Biochemist: The target is a cyclophilin TM1367-like domain-containing protein from the TACK group: MSGARIPIVVHVEGLEEVEGELHRFAAPLTVDEVVKRLPIEGFVARWQNAVYIITEIRRGVEKSVTKLEKGDIFYWSPEQALGIALSQHAAPSQTIKIGSVGRGADEISKARVGARMRIFSKNV

The starting design is a 67-residue minibinder: QPDFFEELADLIERIFGILKRIINRLLHRLSRRHGYSDRIEDIARDMFRRLQEQLERLRERRARARQ

Modelled complex:
């Protein structure tokens, strides 16, 4: 199974780059759609203790979660958004966990609303 | 009544979401252009920020009201 873990970089303007991974087997269809569209750019919005960017990705729910952990990368279907959880908390409805930035969440937590965020493949 | 206010809050959240998506699309188009984009981009970022702040305040009020 090629590309089960897909290395990515997340960069918010004004902050340091953060490494992360997408986990294909966690949500294969959603991860494939994200990878196909990399690089993805958007402007930071916040929801509770998460940041997200609105995308043009339209996906139904594959396997939703009810909890997010610090560093989780998620797709939030009703908002068509990619997000990063900054702490452990209840997931919004129709949320799919697709990867993690791990401890990089600490740097991402400094993001200002409206800052440009880019997500791109580390191998490119 | 409670149902009425909850329905109104739902509608307002949807309207804010639509406006935010429109501004986000504008920001993407501006970021690909040369010339005037810096000033117009700053205005669009400010609008995006203001809408996000109002949306978050609404979400917080709704969460507290459900306690």
């Amino acid at each position: 199974m090629s590309g089960a873990r897909i290395p990515i970089v997340v960069h918010v303007e004004g902050l340091e780059e953060v490494e992360g991974e997408l986990h294909r087997f966690a949500a294969p269809l959603t991860v494939d759609e994200v990878v196909k569209r990399l690089p993805i750019e958007g402007f930071v919005a916040r929801w509770q203790n998460a940041v997200y960017i609105i995308t043009e990705i339209r996906r139904g729910v594959e396997k939703s979660v009810t909890k997010l952990e610090k560093g989780d990368i998620f797709y939030w279907s009703p908002e068509q958004a990619l997000g990063i959880a900054l702490s452990q908390h209840a997931a919004p409805s129709q949320t799919i966990k697709i990867g993690s930035v791990g401890r990089g969440a600490d740097e991402i937590s400094k993001a200002r609303v409206g800052a440009r965020m880019r997500i791109f493949s580390k191998n490119v | 009544q409670p149902d009425f206010f909850e329905e109104l809050a739902d509608l307002i959240e949807r309207i804010f979401g639509i406006l935010k998506r429109i501004i986000n699309r504008l920001l993407h188009r501006l970021s690909r252009r040369h010339g005037y984009s810096d000033r117009i981009e700053d205005i669009a970022r400010d609008m995006f920020r203001r809408l996000q702040e109002q949306l978050e305040r609404l979400r917080e009020r709704r969460a507290r009201a459900r306690q």

Where do they meet?

Structural biologist: Two binder helices lie across a site made mostly of strands. On helix 1, K20, R21 and N24 gather around target I54, while L27 rests on target F43. On helix 2, F48 covers target F43, V44, A45, V113 and G114, and R45 and R59 form salt bridges with target E13 and E79, respectively. All structures and effects on binding here are computed, not measured.

Biochemist: What does H28I/D38P do in the first round?

Structural biologist: It scores above the start and is kept. On helix 1, histidine 28 lay against target E41, and isoleucine also reaches target F43. Position 38, on helix 2, has no stable target contact either way. Binder R21 and N24 gain hydrogen bonds to the target backbone. Added hydrophobic packing may help, but neither mutation can be credited alone.

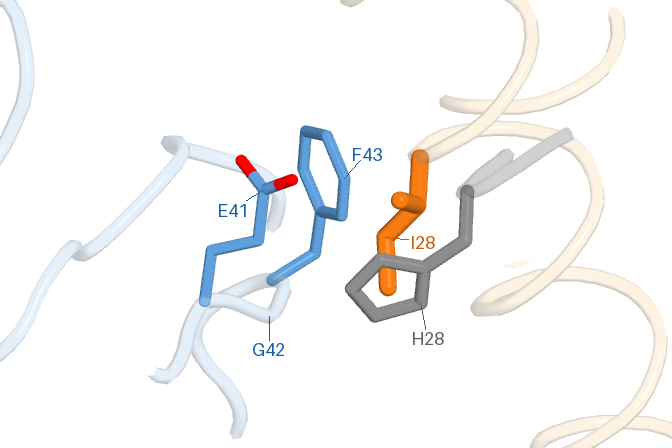
H28I with target E41, G42 and F43, showing the old side chain in gray, the new in orange and target residues in blue. The close-ups each come from a single predicted structure, whose polar contacts are dashed; only those that persist from model to model count as bonds in the text.

Biochemist: And E41M, on the binder's helix 2?

Structural biologist: That scores above the best design so far and carries forward. The glutamate, originally paired with target R116, has no lasting partner by this stage. Methionine settles against target F43, probably extending the nonpolar cover around that ring.

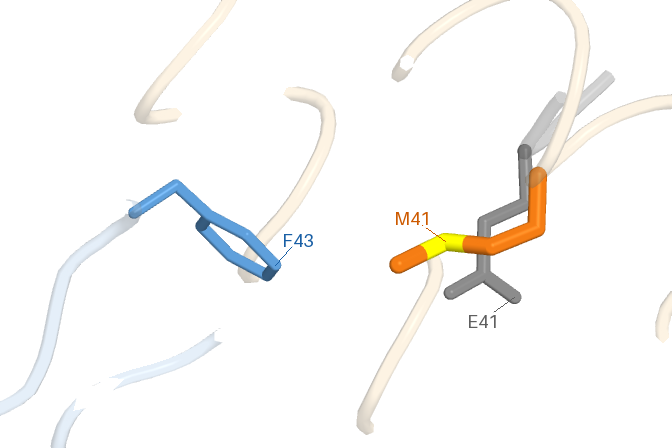
E41M beside target F43.

Biochemist: What about S31A, on helix 1?

Structural biologist: It scores far below the best design so far, so serine stays. Alanine lacks the hydroxyl that hydrogen-bonds to target R116. Although some contacts appear elsewhere, binder N24 and R45 lose their hydrogen bonds to the target backbone, suggesting that the disturbance spreads.

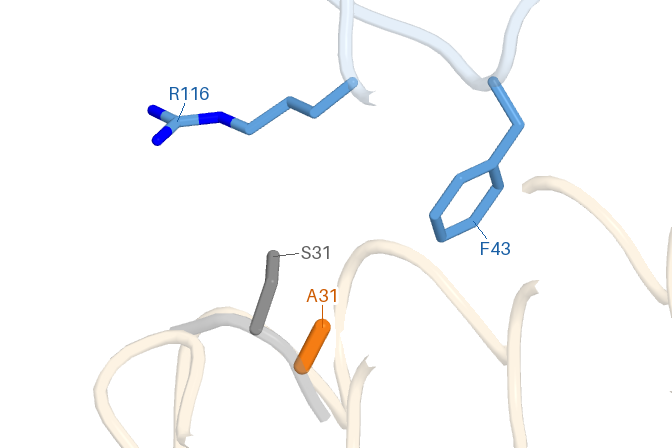
S31A with target F43 and R116.

Biochemist: How does I28K fare?

Structural biologist: Far below the best design so far. Isoleucine lies against target E41 and F43, whereas the lysine variant cannot be placed reliably on the target. Lysine might seem suited to the glutamate, but I infer that the aromatic ring favors a nonpolar neighbor.

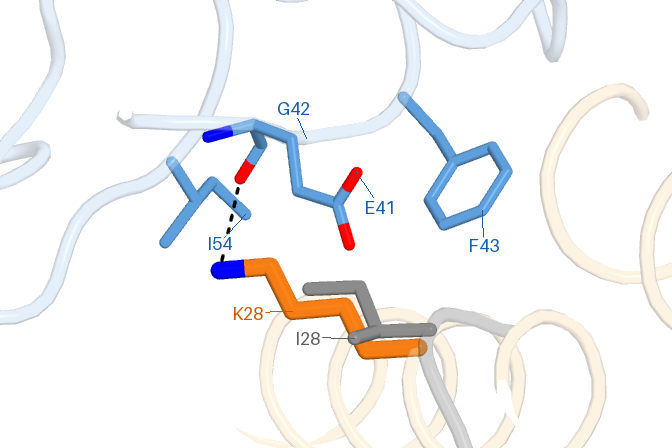
I28K with target E41, G42, F43 and I54.

Biochemist: What happens with Q52I, on helix 2?

Structural biologist: It scores above the best design so far and takes its place. Glutamine hydrogen-bonded to target Y52 and the backbone of target R46. Isoleucine gives up those bonds but stays against target A45 and V113, a nonpolar pair that plausibly suits it better. Binder E56 also gains a hydrogen bond to the backbone of target Q48.

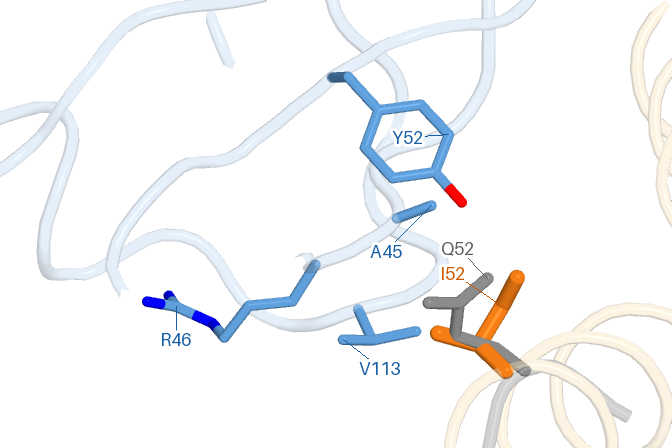
Q52I with target A45, R46, Y52 and V113.

Biochemist: And N24D/L55I, one mutation on each helix?

Structural biologist: The pair scores far below the new best and is dropped. Binder N24 hydrogen-bonded to the backbone of target F43 and touched target I54, while binder L55 only grazed target Y52. The variant has no dependable modelled arrangement. Losing the amide's hydrogen-bond donor could matter, but the two effects cannot be separated.

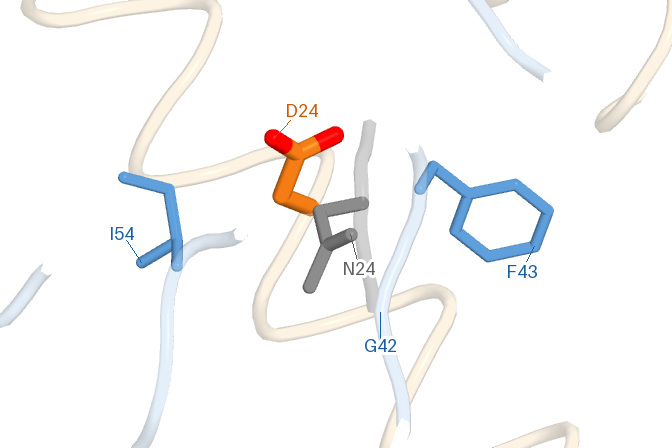
N24D with target G42, F43 and I54.

Biochemist: What comes of I43R, on helix 2?

Structural biologist: It scores about level with the best design so far and is not adopted. Neither side chain holds a contact with the target, which probably explains the indifference.

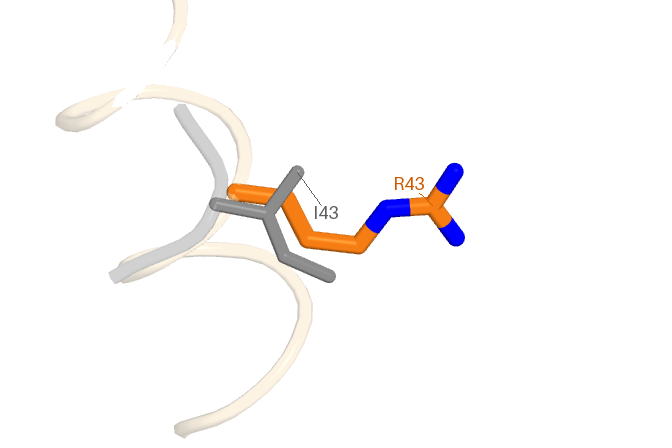
I43R, with no target residue near enough to draw.

Biochemist: How about S31D/R45D?

Structural biologist: That round lands far below the best design so far. Binder S31 now only brushes target F43 and R116, but binder R45 forms a salt bridge with target E13 and a hydrogen bond to the backbone of target G114. Aspartate at 45 could repel that glutamate. However, the variant's placement is too uncertain to show this, and S31D may contribute.

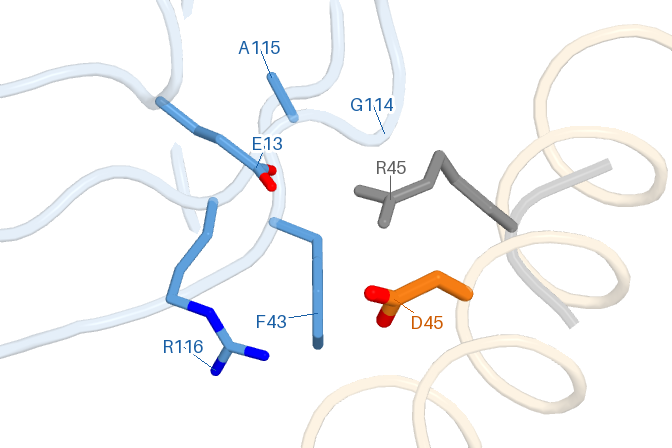
R45D with target E13, F43, G114, A115 and R116.

Biochemist: And R21Q/R32E, both on helix 1?

Structural biologist: Together they score below the best design so far, so both arginines stay. Binder R21 hydrogen-bonded to target Q80 and the backbones of target T55 and E79, whereas glutamine retains only the packing against target I54. R32E removes a salt bridge with target E41, and binder R25 loses its own with target E56. This acidic surface seems to favor positive partners, though each mutation's share is unknown.

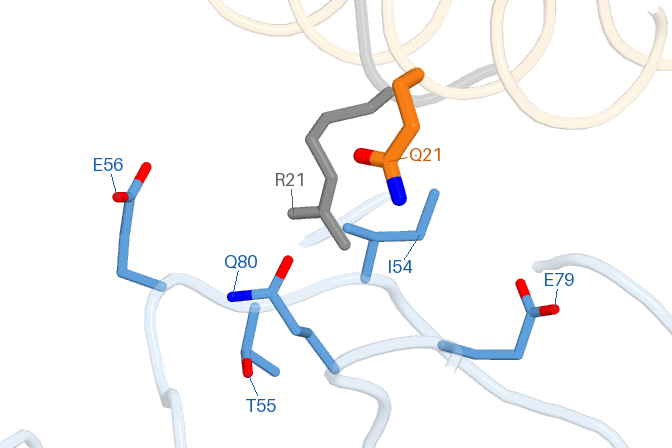
R21Q with target I54, T55, E56, E79 and Q80.

Biochemist: What does S31D/L55V give?

Structural biologist: A design that scores below the best so far. Aspartate sits more firmly than serine against target F43 and R116, making a salt bridge with the latter. Valine loses leucine's light touch on target Y52, and binder K20 slips off target I54. The added salt bridge is not enough, and either mutation could carry the cost.

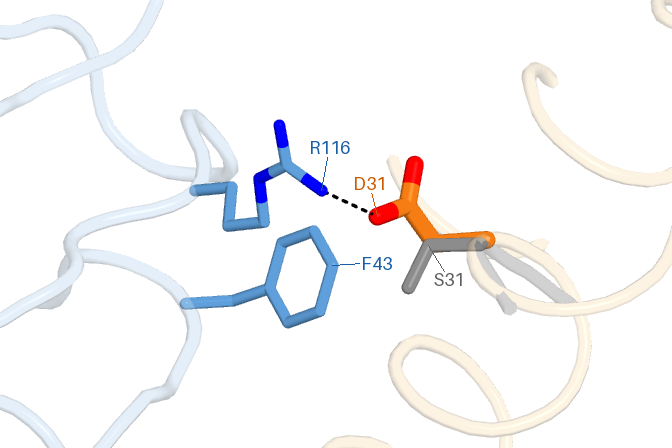
S31D with target F43 and R116.

Biochemist: What about L27I, on helix 1?

Structural biologist: It scores far below the best design so far. Both isomers touch target F43, but binder M41 loses that ring, and binder F48 loses target V44 and V113. Branching closer to the backbone may disrupt how these hydrophobic residues fit together.

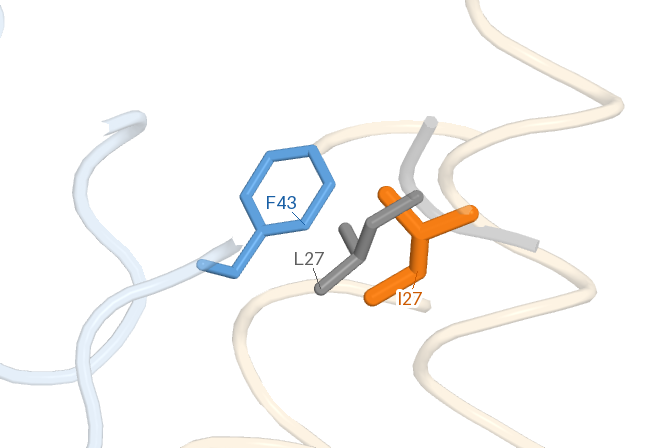
L27I beside target F43.

Biochemist: And E60T, on helix 2?

Structural biologist: It scores roughly the same as the best design so far, which stays unchanged. Neither glutamate nor threonine engages the target consistently here.

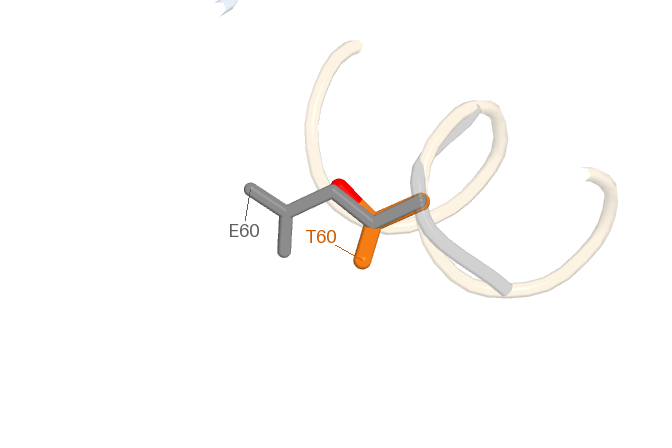
E60T, with no target residue near enough to draw.

Biochemist: How does S31A do now that the binder carries I52?

Structural biologist: Again it scores far below the best design so far. Serine's faint contacts with target F43 and R116 vanish. Binder I28 and Y36 gain contacts, but binder R45 loses its hydrogen bond to target G114, and binder F48 leaves target V44 and V113. Serine's own contacts hardly explain so large a drop, so it may help seat the binder as a whole.

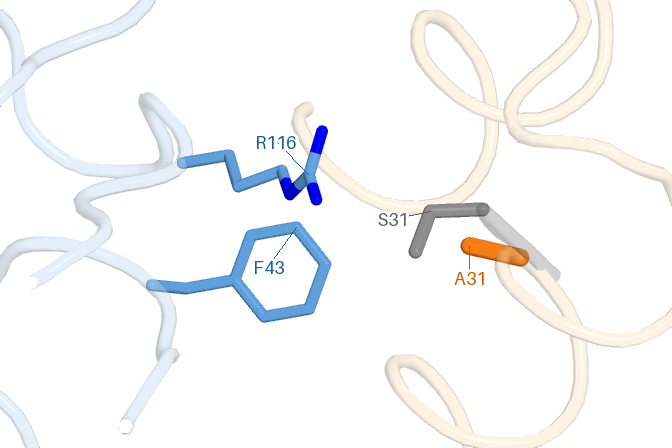
S31A with target F43 and R116.

Biochemist: What happens with I52F?

Structural biologist: Phenylalanine scores far below isoleucine, which stays. The ring keeps target A45 but trades target V113 for Y52 and I54, while binder K20 loses its hydrogen bond to target Y52. It is probably too bulky for this spot and intrudes on the lysine's partners.

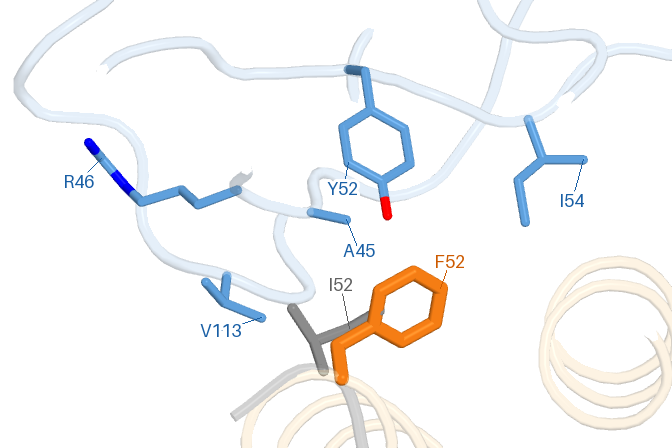
I52F with target A45, R46, Y52, I54 and V113.

Biochemist: And K20L, on helix 1?

Structural biologist: It scores below the best design so far and is set aside. Lysine lays its carbon chain against target I54, while its amine hydrogen-bonds to target Y52 and pairs with target E79. Leucine merely skims that isoleucine and can supply neither polar interaction, which likely explains the drop.

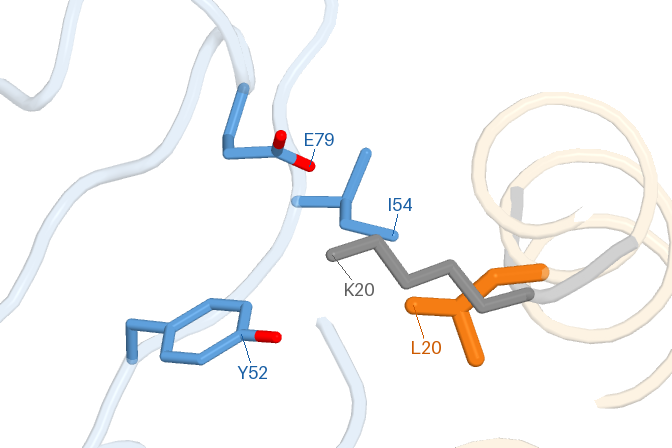
K20L with target Y52, I54 and E79.

Biochemist: Where does L27A come out?

Structural biologist: Far below the best design so far. Alanine still touches target F43, but offers less surface, and binder F48 loses target G114. Binder I28 and R45 pick up contacts without rescuing it. Together with L27I, this suggests that both the size and shape of leucine matter.

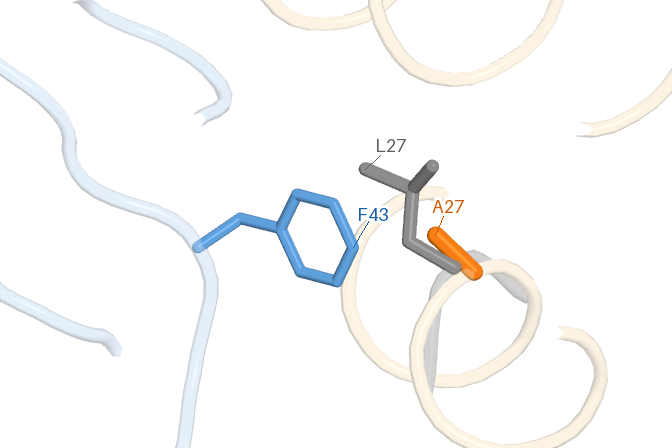
L27A beside target F43.

Biochemist: What about S31E?

Structural biologist: Glutamate scores below serine and is not kept. In place of serine's glancing contacts, it leans on target F43 and forms a salt bridge with target R116. It also approaches target E13, where repulsion may offset the gain, and binder R59 loses contact with target W47.

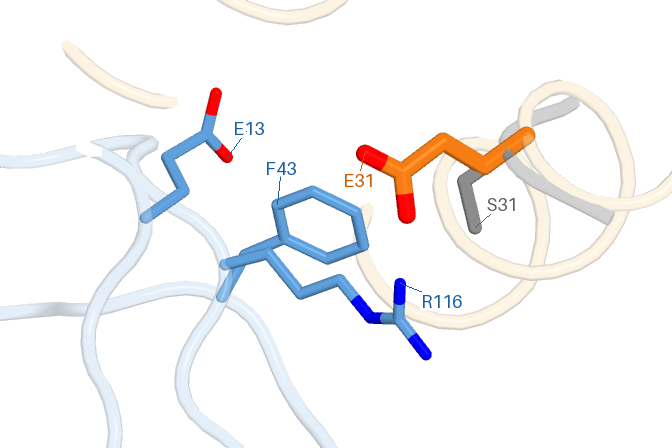
S31E with target E13, F43 and R116.

Biochemist: Which design is best overall?

Structural biologist: The one carrying H28I/D38P/E41M/Q52I, which scores far above the start and has a confidently predicted interface: QPDFFEELADLIERIFGILKRIINRLLIRLSRRHGYSPRIMDIARDMFRRLIEQLERLRERRARARQ

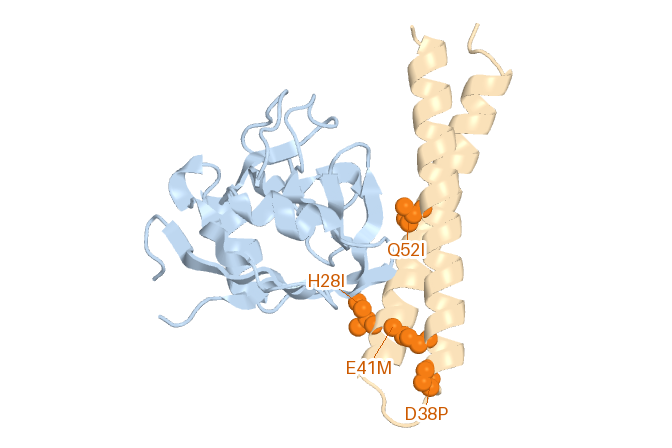
The final complex, with the target pale blue, the binder pale orange and side chains that differ from the start as orange spheres.

Biochemist: So what does this target want from a binder?

Structural biologist: The predictions favor a closely fitted hydrophobic center. Binder L27, I28, M41 and F48 surround target F43, and binder I52 covers target A45 and V113.

Around that center they favor polar, mostly positive side chains. Binder K20 and R59 pair with target E79, binder R25 with target E56, binder R32 with target E41, and binder R45 with target E13. Binder R21 and N24 hydrogen-bond to the target backbone, and serine is preferred at binder position 31. Support for binder R21, N24, R32 and R45 comes from paired mutations, and for R25, F48 and R59 from contacts alone.

In the binder, the predictions argue against lysine at 28, alanine or isoleucine at 27, phenylalanine at 52, and removing positive charges that face the target's glutamates. They also disfavor alanine or an acidic residue at 31, even when the acid adds a salt bridge.